Designing a minibinder against methanol dehydrogenase activator

How does a small helical protein grip a surface covered in charge? This site on the methanol dehydrogenase activator from Bacillota mixes many acidic side chains with a few basic groups and leucines. Polar groups that give up water on binding need new partners, while the leucines offer nonpolar surface to cover.

Target sequence: MEKKIDSHLIYDGKIIKVYKDTVKCENGNEAFREVVRHHGGVGVLAIIDNKILLVKQYRYPNATDTLEIPAGKLELGEDTKLCALRELEEETGYSAKSITQIAKFLPTPGYSDEWLYVYEANDVFKVENPLSCDEDEEIEVVAIDIDKAYQKVVNGEIFDSKTMIAIMHAYINKKNI

Starting binder, 65 residues: MKTEEEIDREIRAQARRLIEVYGMTDAALLERILRRKYYGGGATEEQLRKLKEAVREVLEEVENS

In silico complex, binder last:
């Protein structure tokens, strides 16, 4: 258990806040902790005709395209289930009759307090006049067979953490049929 | 390029769908979602005032229907 002695806000951003804290360790020593505060996010596993809906998008920090499950940031006060359905519709034009949480995890616990939630969408259907995506987003929808998506995880072509979890979940469930 | 009138129309349509389909009745939440969508969180004071007015009016319309 570490106790905060001092906290210094380094960057107050629109998406993240960055702090440099001084903590007292149990052994009495002081240490610095670099902390990123983030509201977290949600992702949605949606399967249609044995294909997982993914989105292709560019991720600036790594300067690479990714294949990811539909996902987005939680807004302050937003319910995670509603956020999941909203993001699925905005990014793919699909919705679901219900969703079930299949994972909750810490993607980067070494320096961020962000939680990620993954839901599976049940009874997926196309929306006639869907919610639009954010004005600054370019997103391409790609549907990939469960088995093929799993092989992309194994061979390193899919490397987003929440997406790997969702694909492995779908693959395991297909095997238990 | 979208005009201010087109953006207002879209905001109202998006708000109505969020309220009617997803049951979102928290005005502050609707404002945060729509502000990010159309302005990236960087709206001018006038844009924010118009956004808040649109959300409030749509909430009242749905409540009264």
């Amino acid at each position: 258990m570490e106790k905060k002695i001092d906290s210094h806000l380094i960057y107050d951003g629109k998406i993240i806040k960055v702090y440099k804290d001084t903590v007292k360790c149990e052994n009495g020593n002081e240490a610095f902790r670099e902390v990123v505060r983030h509201h977290g996010g949600v992702g949605v596993l949606a399967i249609i005709d044995n294909k997982i809906l993914l989105v292709k998008q560019y991720r600036y920090p790594n300067a690479t395209d990714t294949l990811e499950i539909p996902a987005g940031k939680l807004e302050l006060g937003e319910d995670t289930k509603l956020c999941a359905l909203r993001e699925l519709e905005e990014e793919t034009g699909y919705s679901a009759k219900s969703i079930t949480q299949i994972a909750k995890f810490l993607p980067t616990p070494g320096y961020s307090d962000e939680w990620l939630y993954v839901y599976e969408a049940n009874d997926v259907f196309k929306v006639e006049n869907p919610l639009s995506c954010d004005e600054d987003e370019e997103i391409e929808v790609v549907a990939i067979d469960i088995d093929k998506a799993y092989q992309k995880v194994v061979n390193g072509e899919i490397f987003d953490s929440k997406t790997m979890i969702a694909i492995m979940h779908a693959y395991i469930n297909k095997k238990n049929i | 390029m979208k005009t201010e009138e087109e953006i207002d129309r879209e905001i109202r349509a998006q708000a109505r769908r969020l309220i009617e389909v997803y049951g979102m009745t928290d005005a502050a939440l609707l404002e945060r979602i729509l502000r990010r969508k159309y302005y990236g969180g960087g709206a001018t004071e006038e844009q924010l005032r118009k956004l808040k007015e649109a959300v409030r009016e749509v909430l009242e319309e749905v409540e009264n229907s």

Every structure here, and every gain, loss or tie, is a computational estimate rather than a measurement. Each trial makes substitutions in the parent, the best binder so far, and is compared with it.

Q: Binder L29 rests against target E78, while binder K37 forms salt bridges with target E90 and D134 and hydrogen-bonds to the S132 backbone. Does L29I+K37Q make the binder stickier?

A: No, it is predicted to be less sticky, and no reliable pose emerges. Neutral glutamine cannot form lysine's salt bridges, a likely cause, though L29I may contribute.

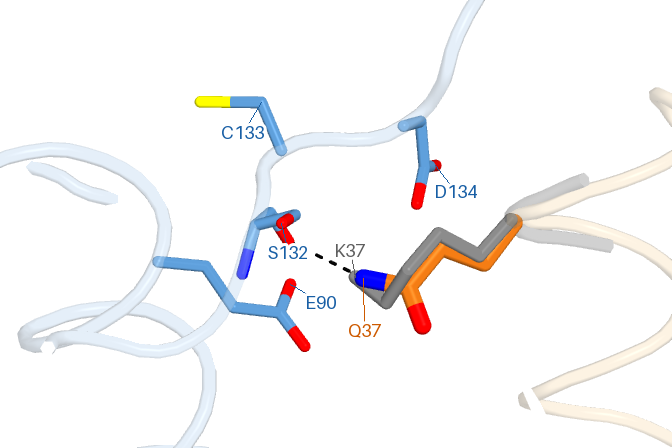
K37Q near target E90, S132 and D134, with the old side chain gray, the new one orange and target residues blue. Dashes in these pictures mark polar contacts in a single prediction; the text counts only contacts that most of the models share.

Q: Binder G40, in a loop, only grazes target K14. Is G40S better, worse or a tie?

A: A predicted tie, so the parent stays. Serine hydrogen-bonds to target E135, but binder K2 and Y38 lose contacts with that same glutamate, perhaps cancelling the gain.

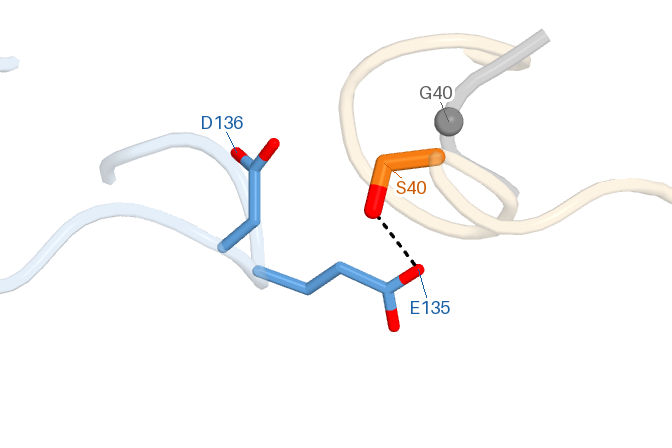
G40S near target E135 and D136.

Q: Binder K2 pairs with target E135, M24 brushes target E78, L82 and R86, and K37 bridges target E90 and D134. Does K2M+M24L+K37I retain less affinity than the parent?

A: Yes, far less by prediction, with no dependable pose. Removing two positive charges that face acids is a plausible cause, but no single substitution can be blamed.

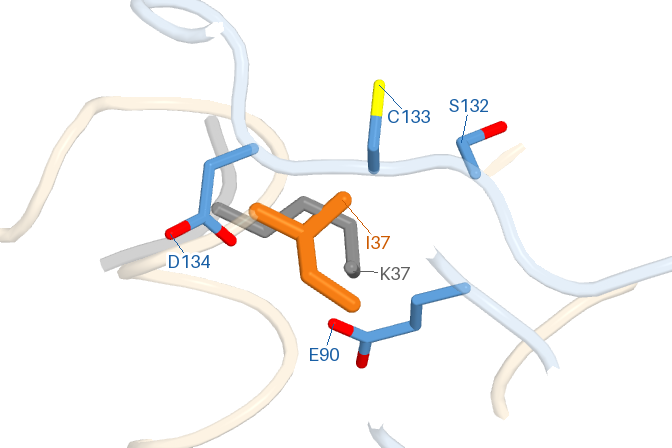
K37I near target E90, S132 and D134.

Q: Binder L29 and I33 lie against target E78 and R86, respectively. Would you keep L29A+I33A or drop it?

A: Either way; predicted binding hardly changes, and the parent stays. The pose shifts: A29 has no lasting contact, A33 meets target L131, and binder R32 gains a salt bridge to target E75. New contacts may offset the lost bulk.

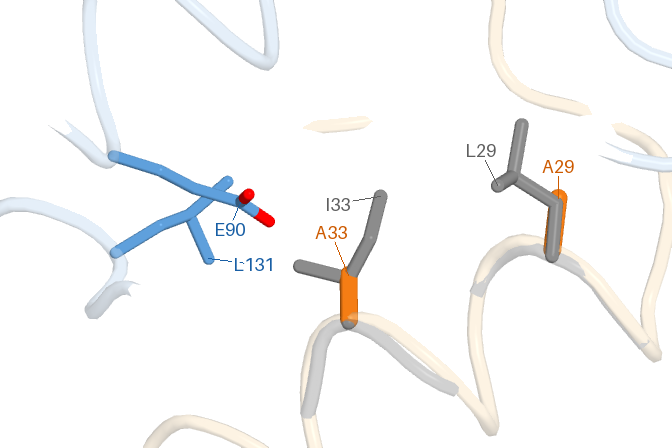
L29A+I33A near target E90 and L131, with the old binder overlaid on the new pose.

Q: Binder L18 touches target R86 and L131, while binder Y22 lies along target L85, R86 and E89, hydrogen-bonding to the last. Would dropping L18Y+Y22H mean missing a better binder?

A: No, predicted binding declines, and the pose becomes uncertain. Tyrosine may crowd the leucine's space, or histidine may cover the target helix less well.

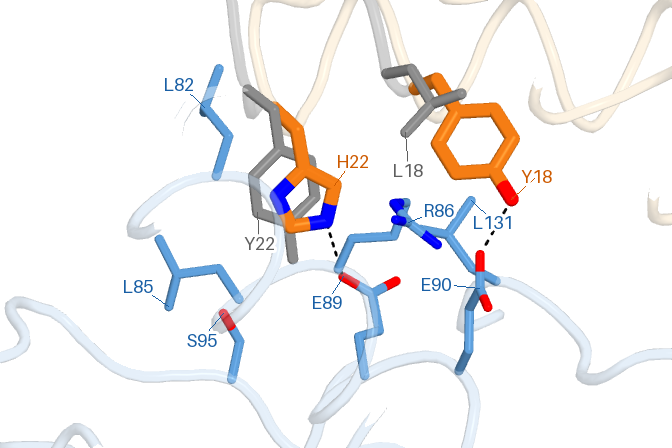
L18Y+Y22H near target L85, R86, E89 and L131.

Q: Binder M24 skims target E78, L82 and R86, A27 has no regular partner, and G40 grazes target K14. Would M24Y+A27P+G40S bind weaker or stronger?

A: Much stronger, by prediction, and it becomes the parent. Y24 packs against all three of methionine's neighbors and hydrogen-bonds to target E78 and R86. S40 bonds to target E135, while P27 makes no steady contact. Since G40S alone tied, tyrosine is the likeliest contributor, although proline might help by stiffening the start of the second helix.

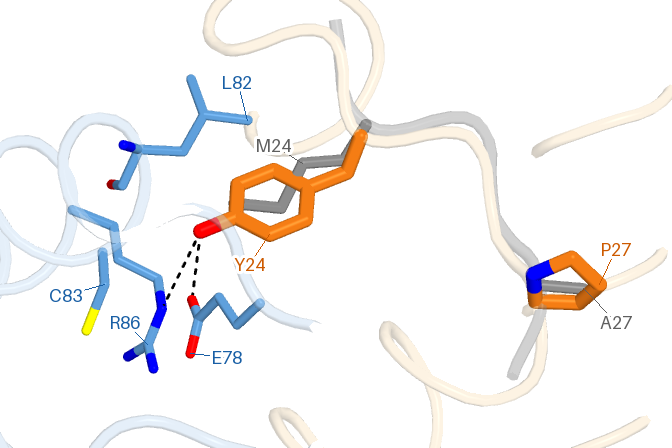
M24Y+A27P near target E78, L82 and R86.

Q: Binder L34, in the second helix, has no consistent contact with the target. Does L34F make the binder stickier?

A: Yes, it is predicted to be stickier, and F34 is carried forward. Phenylalanine has no steady contact either. Binder Q14 gains a hydrogen bond to target S132, while binder Y22 and Y24 lose some packing. The contacts do not clearly explain the gain; altered packing within the binder might.

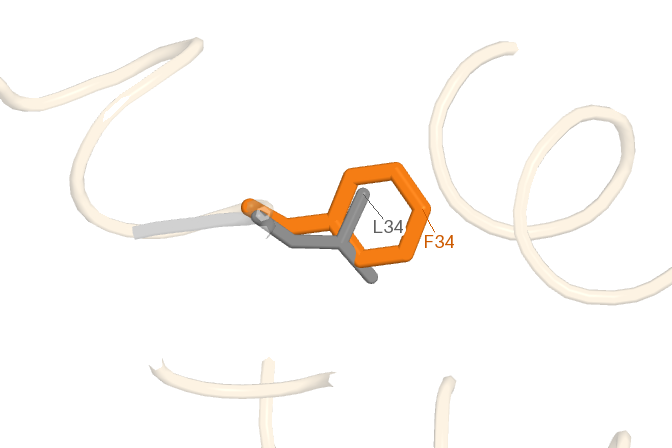
L34F, with no target residue close enough to draw.

Q: Binder R17 pairs with target E89 and touches L131, Y24 hydrogen-bonds to target E78, R86 and the L82 backbone, and Y39 grazes target E135. How would you tag R17K+Y24Q+Y39E: better, worse or tie?

A: Far worse, as computed. K17 keeps the salt bridge and E39 gains one with target K14, but Q24 only packs against target L82. Losing tyrosine's network may outweigh the new charge pair, though the substitutions are not separated.

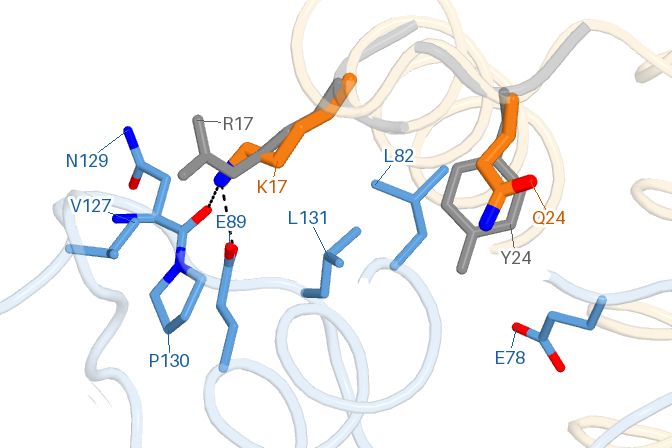
R17K+Y24Q near target E78, L82, E89 and L131.

Q: Binder Q14 touches target L131 and hydrogen-bonds to S132, I33 leans on target R86, and Y39 brushes target E135. Does Q14M+I33A+Y39F retain less affinity than the parent?

A: Yes, it is expected to retain far less, and no trustworthy pose appears. Methionine cannot reproduce glutamine's hydrogen bonds. I33A was tolerated earlier, though in another background, so suspicion leans toward Q14M without proof.

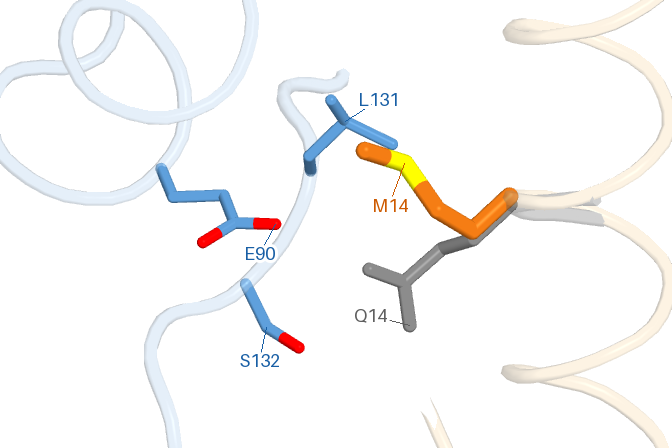
Q14M near target E90, L131 and S132, with the variant overlaid on the earlier pose.

Q: Binder Y24 covers target E78 and L82 and hydrogen-bonds to E78, R86 and the L82 backbone. Would you keep Y24F or drop it?

A: Drop it; predicted binding suffers. Phenylalanine packs against target L82 and R86 but makes none of those bonds. Only the hydroxyl is removed, so it appears to matter.

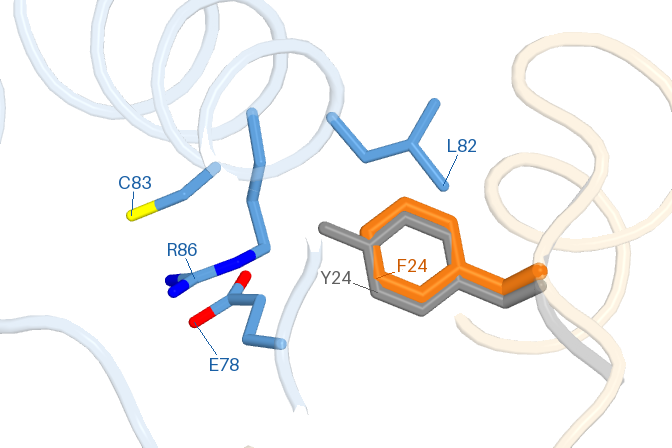
Y24F near target E78, L82 and R86.

Q: Binder L29 contacts target E75 and E78, while binder S40 hydrogen-bonds to target E135 and touches D136. Would dropping L29N+S40R mean missing a better binder?

A: No, modelled binding falls sharply. N29 keeps only target E78. R40 forms a salt bridge with target D136, but its bonds to E135 vanish, as does binder K37's backbone bond there. Arginine may disturb the loop, or asparagine may weaken the second helix.

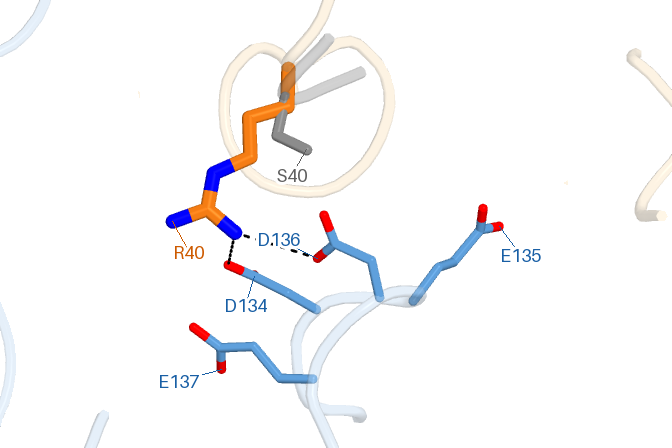
S40R near target D134, E135 and D136.

Q: Binder Y22 rests on target L85 and hydrogen-bonds to E89 and S95. Would Y22F bind weaker or stronger?

A: Probably neither; the predictions are roughly equal, and tyrosine stays. Phenylalanine loses both bonds but packs against target L85, R86 and L131. Here ring packing seems able to make up for the hydroxyl.

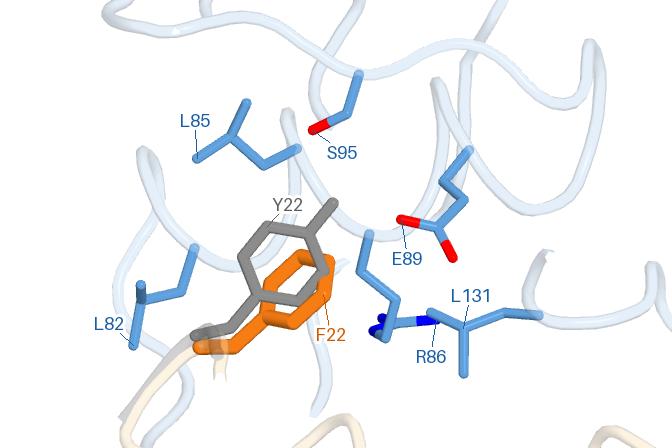
Y22F near target L85, R86, E89, S95 and L131.

Q: Binder Y24 links target E78, L82 and R86. Does Y24M, restoring the original residue, make the binder stickier?

A: No, less sticky in the model. Methionine touches target L82 and R86 without hydrogen bonding, which supports tyrosine's part in the earlier gain.

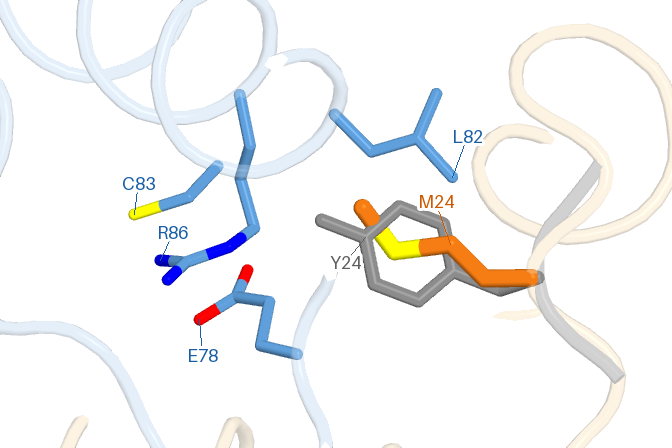
Y24M near target E78, L82 and R86.

Q: Binder Y24 hydrogen-bonds to both an acid, target E78, and a base, target R86. Is Y24R better, worse or a tie?

A: Far worse, by prediction. Arginine forms a salt bridge with E78 but brings its positive charge close to R86. Repulsion probably adds to the cost of losing tyrosine, whose neutral hydroxyl can serve both neighbors.

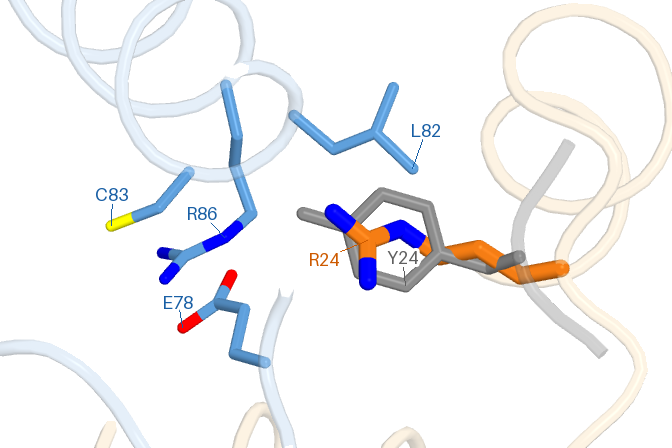
Y24R near target E78, L82 and R86.

Q: Binder A13 and V21, in the first helix, have no lasting target contacts. Does A13R+V21A retain less affinity than the parent?

A: No, it is predicted to hold more, and it becomes the parent. R13 hydrogen-bonds to target N129 and to the backbone of N129 and P130, and binder R17 gains contact with target V127. A21 still has no steady partner. Arginine's reach to this loop likely helps, although V21A is not tested separately.

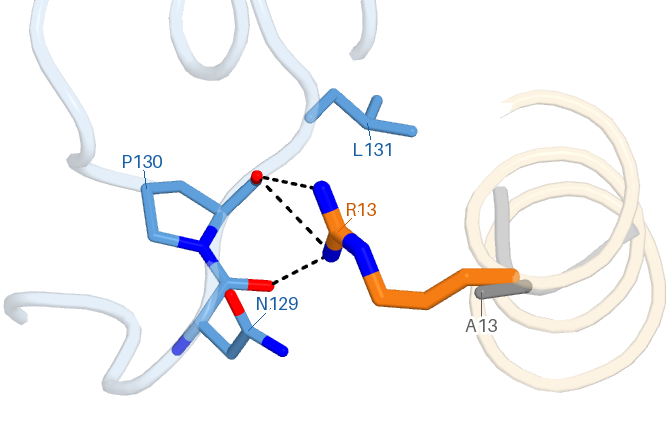
A13R near target N129, P130 and L131.

The best design overall carries A13R+V21A+M24Y+A27P+L34F+G40S. It is predicted to bind far better than the start, with a confidently modelled interface.

Final binder: MKTEEEIDREIRRQARRLIEAYGYTDPALLERIFRRKYYSGGATEEQLRKLKEAVREVLEEVENS

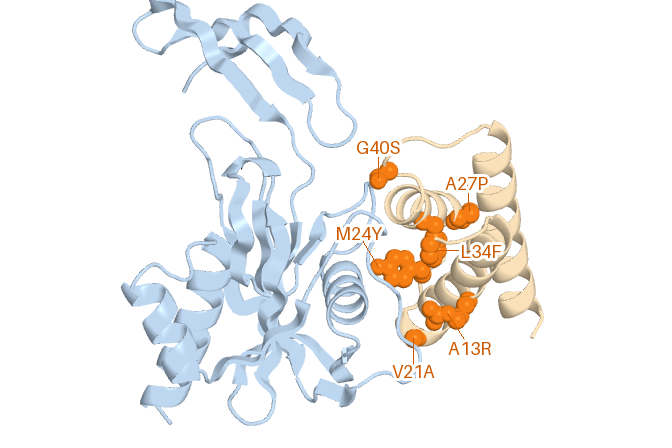
The final complex, with the target pale blue, the binder pale orange and side chains that differ from the start as orange spheres.

What does this target want? The predictions most clearly favor tyrosine at binder position 24, covering target L82 and hydrogen-bonding to E78 and R86. Phenylalanine, methionine and especially arginine are disfavored there. At binder 22, either tyrosine or phenylalanine serves against target L85, and phenylalanine is favored over leucine at binder 34, away from the interface.

With less certainty, because these positions changed only alongside others, the predictions favor lysine at binder 37 facing target E90 and D134, glutamine at 14 for target S132, leucine at 18 against target L131, and arginine at 13 for the target's N129 loop. Binder R17 supplies a further salt bridge to target E89. They caution against removing positive charges that face acids, and against adding a salt bridge at the expense of existing hydrogen bonds or beside a like charge.